# Substitutions in a nanobody designed against a UBP-type domain

Target, a UBP-type domain-containing protein (possibly a single domain of it): MKQCTHTDALPHPEPDPLSDTCPECLAAGSHPVQLRMCLECGHVGCCDSSPMRHATAHHKESGHPIMRTFEAGETWRWCFVDHVLV

Starting nanobody (VHH): QVQLQESGGGLVQPGGSLRLSCAASGFTVSDDYMNWVRQAPGEGREWVSSIKRNSSRTYYADSVKGRFTIARDNVKNTLYLLMDSLKSDDTAVYYCARVEFYRGSGRYFSVSWGQGTQVTVSS

Co-folded model of the target and the binder:
Amino acid sequence: MKQCTHTDALPHPEPDPLSDTCPECLAAGSHPVQLRMCLECGHVGCCDSSPMRHATAHHKESGHPIMRTFEAGETWRWCFVDHVLV
Amino acid sequence: QVQLQESGGGLVQPGGSLRLSCAASGFTVSDDYMNWVRQAPGEGREWVSSIKRNSSRTYYADSVKGRFTIARDNVKNTLYLLMDSLKSDDTAVYYCARVEFYRGSGRYFSVSWGQGTQVTVSS
Repeated sequence: MKQCTHTDALPHPEPDPLSDTCPECLAAGSHPVQLRMCLECGHVGCCDSSPMRHATAHHKESGHPIMRTFEAGETWRWCFVDHVLV
Repeated sequence: QVQLQESGGGLVQPGGSLRLSCAASGFTVSDDYMNWVRQAPGEGREWVSSIKRNSSRTYYADSVKGRFTIARDNVKNTLYLLMDSLKSDDTAVYYCARVEFYRGSGRYFSVSWGQGTQVTVSS
């Protein structure tokens, strides 16, 4: 089983969100299907089921490895580098 | 009906300052998530800054953090963007944008736009 170590360097406590919605969707006139938050910096971005996939784009541009769900009632985290829940 | 009118744009030298205004009618600026968004020639729209409804909480794009300040005046029902240390990369049309959230979620929103004001930073 592949074990992810990218959580070791995450800030504690986690960062505050940098916006209340996906700012790239807001600017582009696109709409998120679901929201995610980067656990390195607090970027809030739309999920990969969304037309523009801004959370994945943020990972590609920043290198930040871990995001979490930003949906009420959900409690999971994802590592983009290792492609696993963490 | 909601109306947003931007003003205060113009030509400024690098290192200069401007204050943009967005006069609002049809709603109260403190009640909604208010934003500045800009569009440089030949590029897509870029989010610049937001101010959270009923709060002093402000958000900034990395490209403007430390140089720009978003504020609102609830008496004048006006949103502001104070821009300092302007660079040529800041040249764009600047839009005021009202975001109305619904169903208690950040993923459900509608946007109302102003007409934009041109900011030109000339070297």

The site on the target ran from a loop (Asp16 to Thr21) through helical residues (Pro23, Cys25, Leu26, Ala27) to another loop (Ser30 to Val33) and a strand (Gln34, Leu35), with Glu71 on a separate loop. All structures and binding effects described here were computed rather than measured.

Numbering is sequential along each chain and follows no antibody scheme. Every substitution was made in the nanobody, and each variant was built from and compared with the current lead, initially the starting design.

## Y59D+F109M

Tyr59 in CDR2 lay against target Leu18, Ser19 and Asp20, hydrogen-bonding to Asp20, while Phe109 in CDR3 contacted target Thr21, Leu26, His31 and Pro32. The calculation strongly disfavored Y59D+F109M. Asp59 retained only target Leu18, and Met109 merely grazed His31. Losing both rings and placing a carboxylate near target Asp20 may each have contributed.

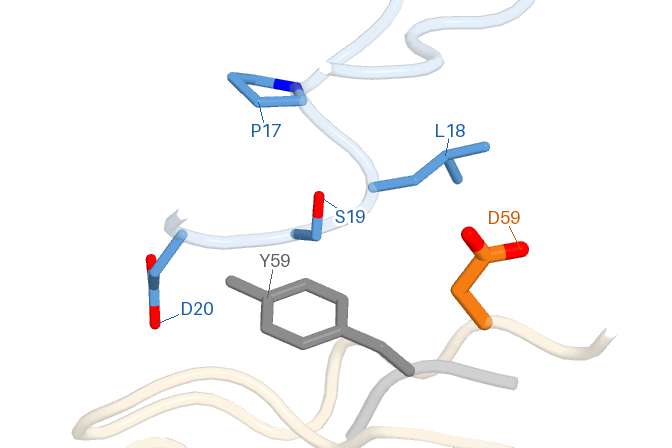
Y59D beside target Pro17 to Asp20, with the old side chain gray, the new one orange and target residues blue. Throughout, dashed lines are the polar contacts of just the one model drawn; the discussion ignores those that don't recur across predictions.

## V99W+F109Y

This pair enlarged CDR3 Val99, which touched target Leu26, and added a hydroxyl to Phe109 beside target His31 and Pro32. It was heavily disfavored, and the complex could not be modelled reliably. Tryptophan may have crowded target Leu26, although no contacts were available to confirm this.

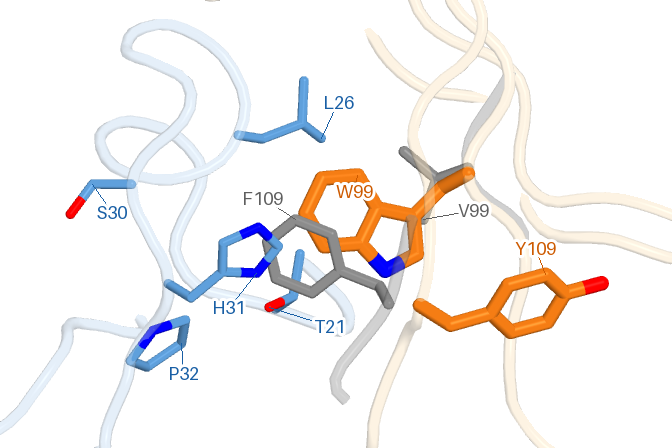
V99W+F109Y superimposed on the earlier design's pose, with target Thr21, Leu26 and Ser30 to Pro32.

## Y59T+F109L

Threonine replaced Tyr59 on the target's Asp20 loop, and leucine replaced Phe109 against target His31 and Pro32. The variant was disfavored by a wide margin and had no dependable binding geometry. Smaller, branched side chains plausibly could not cover the surfaces occupied by the flat rings.

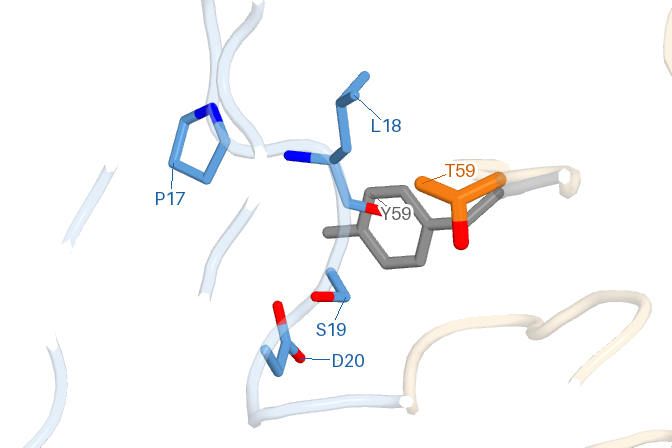
Y59T superimposed on the earlier design's pose, with target Pro17 to Asp20.

## K52H+Y59M

Both substitutions altered CDR2 partners of target Asp20, which formed a salt bridge with Lys52 and a hydrogen bond with Tyr59. The calculation disfavored the change. His52 only brushed the loop, and Met59 contacted target Leu18, Ser19 and Pro23. Nanobody Tyr33 lost its hold on Asp20, and a new salt bridge to that aspartate from nanobody Arg53 apparently did not compensate.

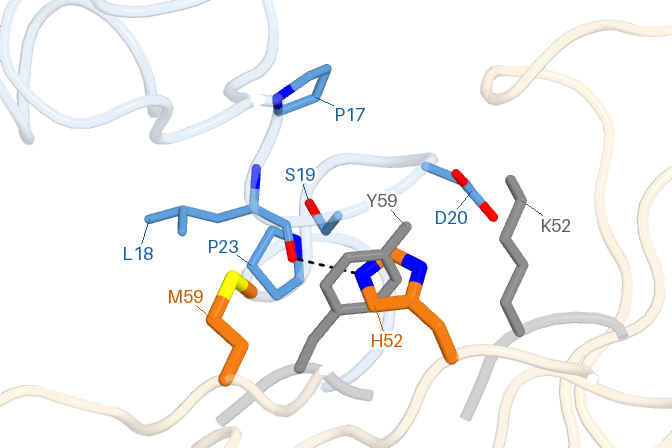
K52H+Y59M with target Pro17 to Asp20 and Pro23.

## K52Y+Y59K

Here the nanobody's Lys52 and Tyr59, both bonded to target Asp20, exchanged residue types. The exchange was strongly disfavored, leaving the nanobody's placement uncertain. This suggested that the positions of the charge and the ring mattered as well as their presence.

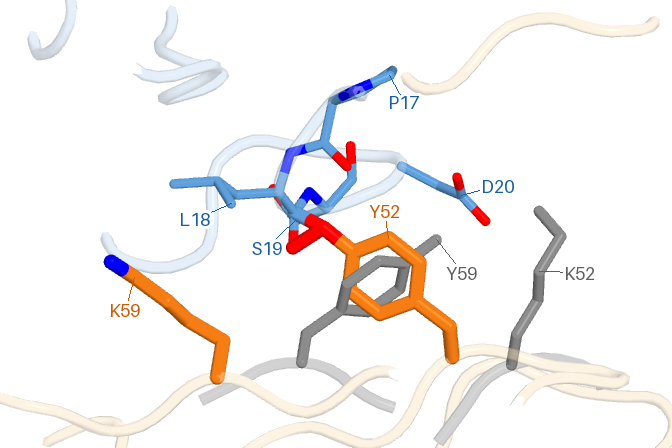
K52Y+Y59K with target Pro17 to Asp20.

## N35I+Y59H

Asn35 in CDR1, which touched target Leu26, became isoleucine, and Tyr59 on the target's Asp20 loop became histidine. The current lead was favored over this variant. Ile35 kept the Leu26 contact. His59 touched target Leu18 and hydrogen-bonded to its backbone but no longer engaged Ser19 or Asp20, probably because histidine lacks tyrosine's reach. A new salt bridge joined nanobody Arg57 to target Asp16 without offsetting the losses.

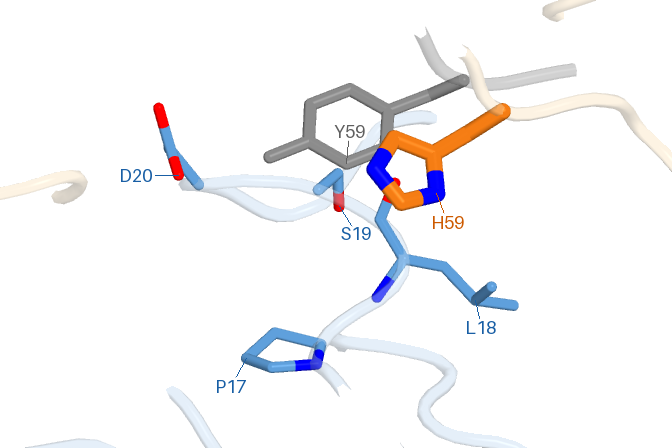
Y59H with target Pro17 to Asp20.

## G106Y+R107T

In CDR3, Gly106 made a backbone hydrogen bond to target Thr21. Arg107 contacted target Pro32, Leu35 and Glu71, with a hydrogen bond to the Val33 backbone and a salt bridge to Glu71. G106Y+R107T was favored by the calculation and became the current lead.

Tyr106 preserved the backbone bond and added contact with target Asp20. Thr107 gave up arginine's polar interactions and lay along target Pro32 to Leu35. Nanobody Phe109 lost target Leu26 but gained a backbone hydrogen bond to His31. A compact residue at 107 may have let CDR3 settle more closely, although the substitutions were not tested separately.

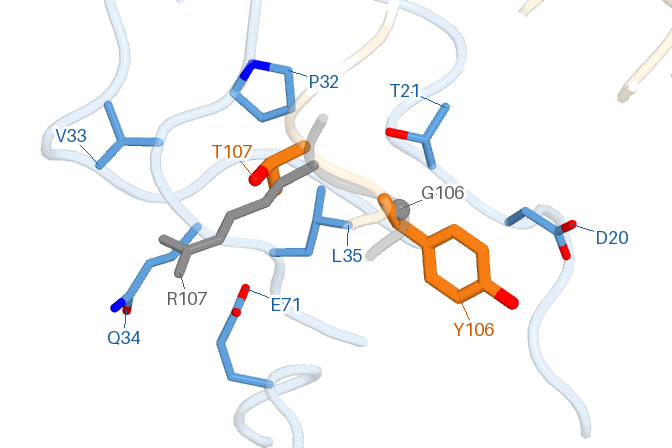
G106Y+R107T with target Asp20, Thr21, Pro32 to Leu35 and Glu71.

## T107E+F109M

Glutamate replaced Thr107 along target Pro32 to Leu35, and methionine replaced Phe109 against target Thr21, His31 and Pro32. This combination was sharply disfavored and yielded no trustworthy complex. Repulsion from target Glu71 and loss of the ring were both possible causes.

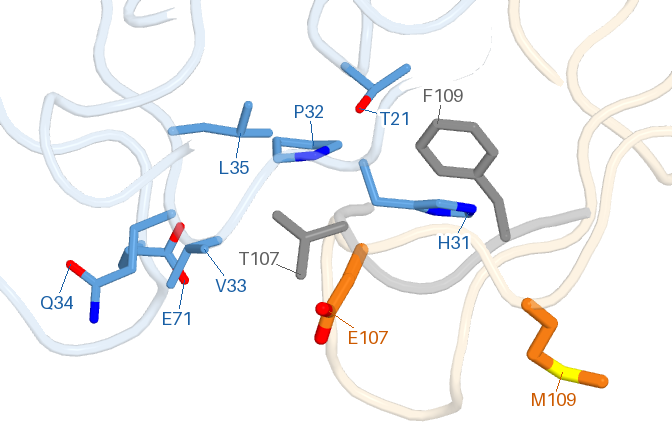
T107E+F109M with target Thr21, His31 to Leu35 and Glu71.

## Y59L+F109L

Leucine was placed at both Tyr59, the partner of target Leu18 to Asp20, and Phe109, the partner of target Thr21, His31 and Pro32. The calculation greatly favored the current lead and could not place the variant with confidence. Hydrophobicity alone seemed insufficient at one or both positions.

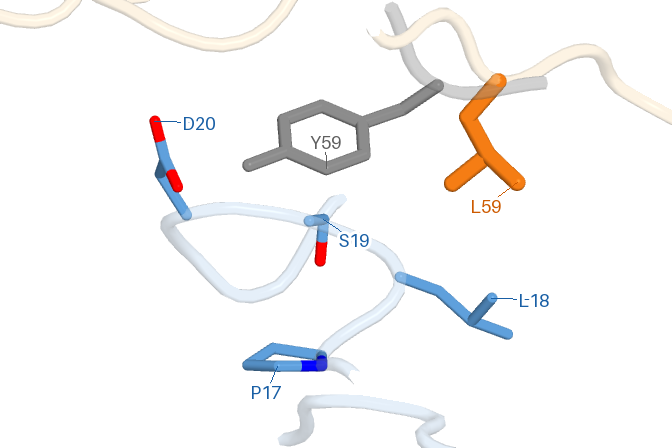
Y59L with target Pro17 to Asp20.

## Y59Q+F109Q

The same rings, facing target Asp20 and His31 respectively, were changed to glutamine. The result was strongly disfavored, with no reliable arrangement of the chains. Flexible amides can form hydrogen bonds but presumably could not replace the broad aromatic surfaces.

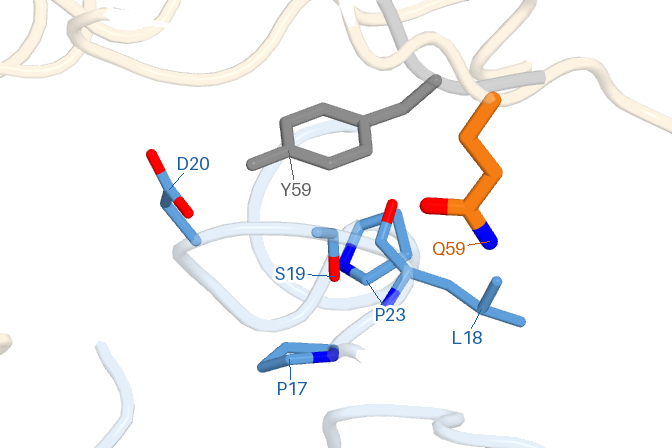
Y59Q with target Pro17 to Asp20 and Pro23.

## R57K+Y106R

Arg57 in CDR2 hydrogen-bonded to the backbone of target Pro17, while Tyr106 touched target Asp20 and bonded through its own backbone to Thr21. R57K+Y106R was neither clearly favored nor disfavored, and was not carried forward. Lys57 only skimmed target Asp16. Arg106 kept tyrosine's contacts and also reached target Phe70, hydrogen-bonding to its backbone. The gain and loss may have cancelled, or both may have mattered little.

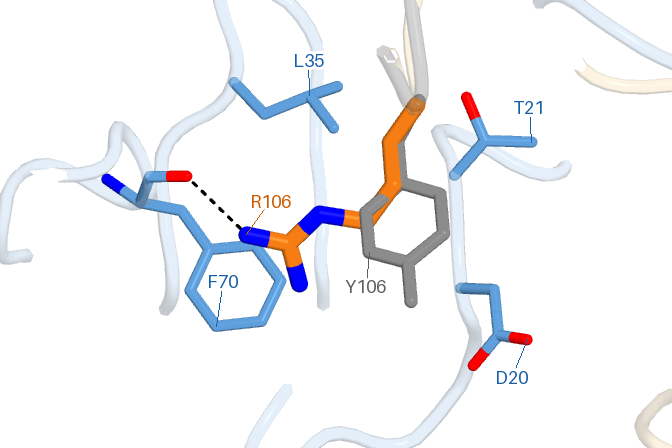
Y106R with target Asp20, Thr21, Leu35 and Phe70.

## Y106G+F109Y

Tyr106, beside target Asp20, reverted to glycine, and Phe109, against target Thr21, His31 and Pro32, became tyrosine. The calculation favored this variant, which became the current lead with Thr107 retained. Gly106 lost the Asp20 contact but kept its backbone bond to Thr21, and Tyr109 reproduced phenylalanine's contacts.

The contacts therefore did not explain the gain. Tyrosine's acceptance here did, however, point to Trp99 as the likelier liability in V99W+F109Y.

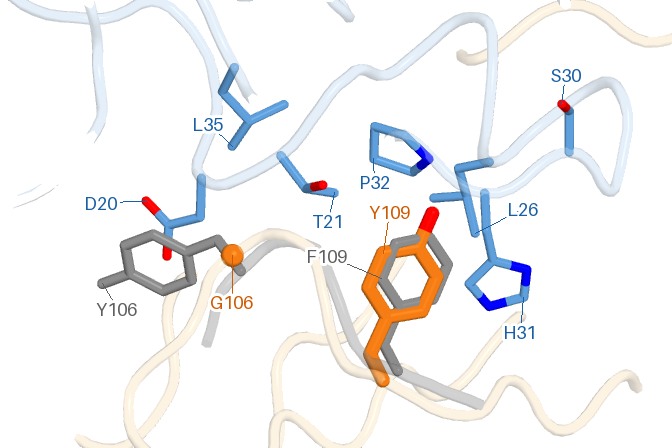
Y106G+F109Y with target Asp20, Thr21, Leu26, Ser30 to Pro32 and Leu35.

## K52E+Y109F

These substitutions reversed the charge of Lys52, the salt-bridge partner of target Asp20, and removed the hydroxyl from Tyr109 beside target His31. They were heavily disfavored, and no credible binding mode emerged. Because earlier leads had accommodated Phe109, repulsion between Glu52 and target Asp20 was the more probable cause.

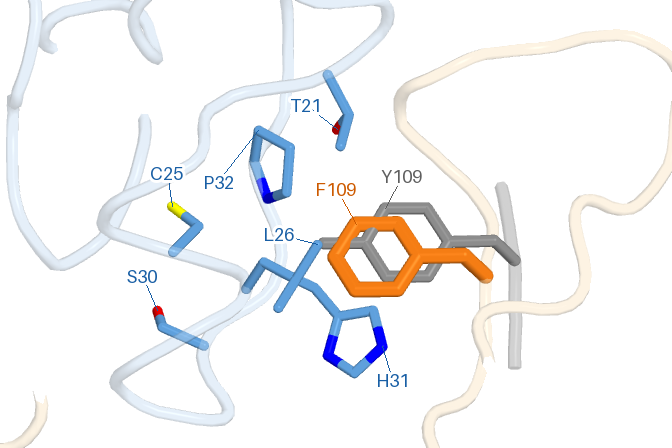
Y109F with target Thr21, Cys25, Leu26 and Ser30 to Pro32.

## S56T+T107R

Ser56 in CDR2 had no persistent target contact, whereas Thr107 lay along target Pro32 to Leu35. S56T+T107R was disfavored by the calculation. Thr56 likewise made no lasting contact. Arg107 recovered its bonds to target Glu71 and the Val33 backbone but lost Pro32. Position 107 was thus the likelier source of the difference, suggesting that a close fit there outweighed the salt bridge.

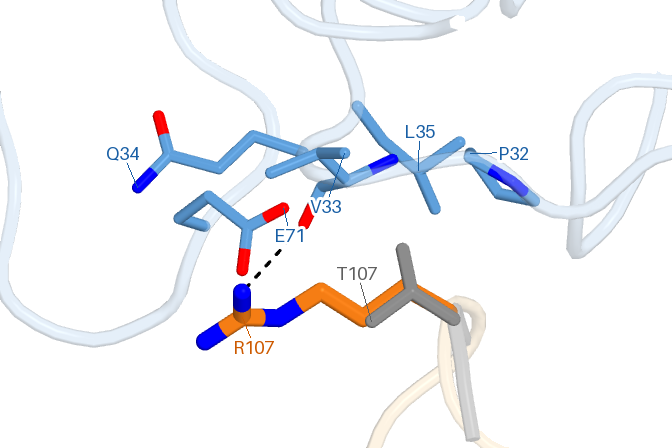
T107R with target Pro32 to Leu35 and Glu71.

## Y33K+Y109H

Tyr33 in CDR1 rested on target Asp20 and hydrogen-bonded to its backbone, and Tyr109 covered target Thr21, His31 and Pro32. Changing them to lysine and histidine was strongly disfavored and left the complex poorly defined. Either tyrosine may have supplied packing that its replacement could not, even with a positive charge introduced near the aspartate.

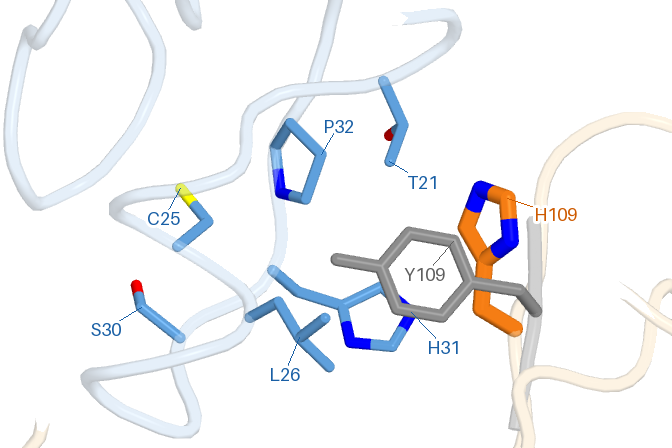
Y109H with target Thr21, Cys25, Leu26 and Ser30 to Pro32.

## G106L+T107L

Leucines replaced Gly106, whose backbone bonded to target Thr21, and Thr107, which contacted target Pro32 to Leu35. The calculation disfavored the pair. Leu107 kept threonine's partners, while Leu106 reached target Asp20, Leu35 and Phe70 but lost the Thr21 bond that glycine, tyrosine and arginine had all maintained. That loss, or the extra bulk at 107, may have been responsible.

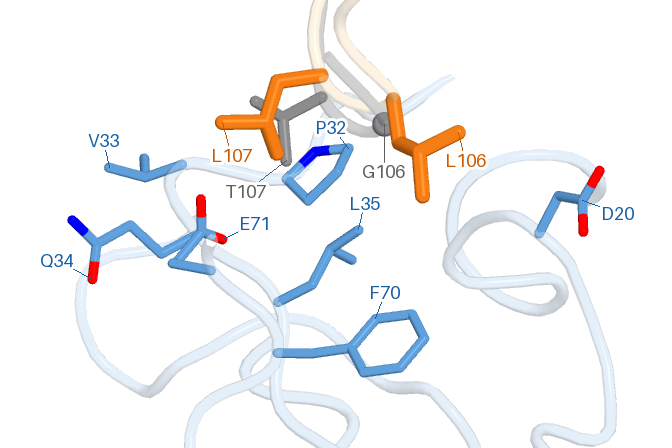
G106L+T107L with target Asp20, Pro32 to Leu35, Phe70 and Glu71.

## The resulting design and the target's preferences

The best design overall came from the Y106G+F109Y variant and differed from the start by R107T+F109Y. It was favored over the starting nanobody, and its interface was predicted with moderate confidence.

Final sequence: QVQLQESGGGLVQPGGSLRLSCAASGFTVSDDYMNWVRQAPGEGREWVSSIKRNSSRTYYADSVKGRFTIARDNVKNTLYLLMDSLKSDDTAVYYCARVEFYRGSGTYYSVSWGQGTQVTVSS

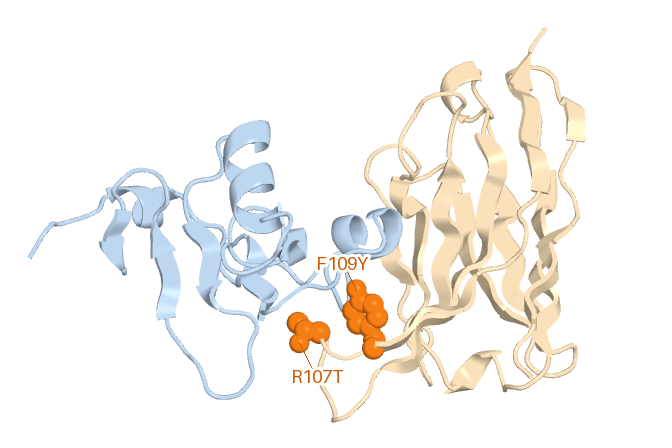
The whole final complex, with the target pale blue, the nanobody pale orange and the R107T and F109Y side chains as orange spheres.

The predictions favored a binder that surrounded target Asp20 with a positive charge at 52 and tyrosines at 33 and 59. In CDR3, they favored a backbone hydrogen bond from 106 to target Thr21, for which glycine sufficed, a compact threonine at 107 along target Pro32 to Leu35, and tyrosine or phenylalanine at 109 against target Thr21, His31 and Pro32. The target's helical residues were covered by nanobody Asn35, Val99 and Val111 and by framework Val37, Arg45 and Trp47, most of which were never varied.

Because substitutions came in pairs, these preferences remain inferences. Within that limit, the predictions argued against acidic side chains near target Asp20 or Glu71, smaller or non-aromatic replacements at 59 and 109, a bulky residue at 99, and added packing at the expense of the backbone bond to target Thr21.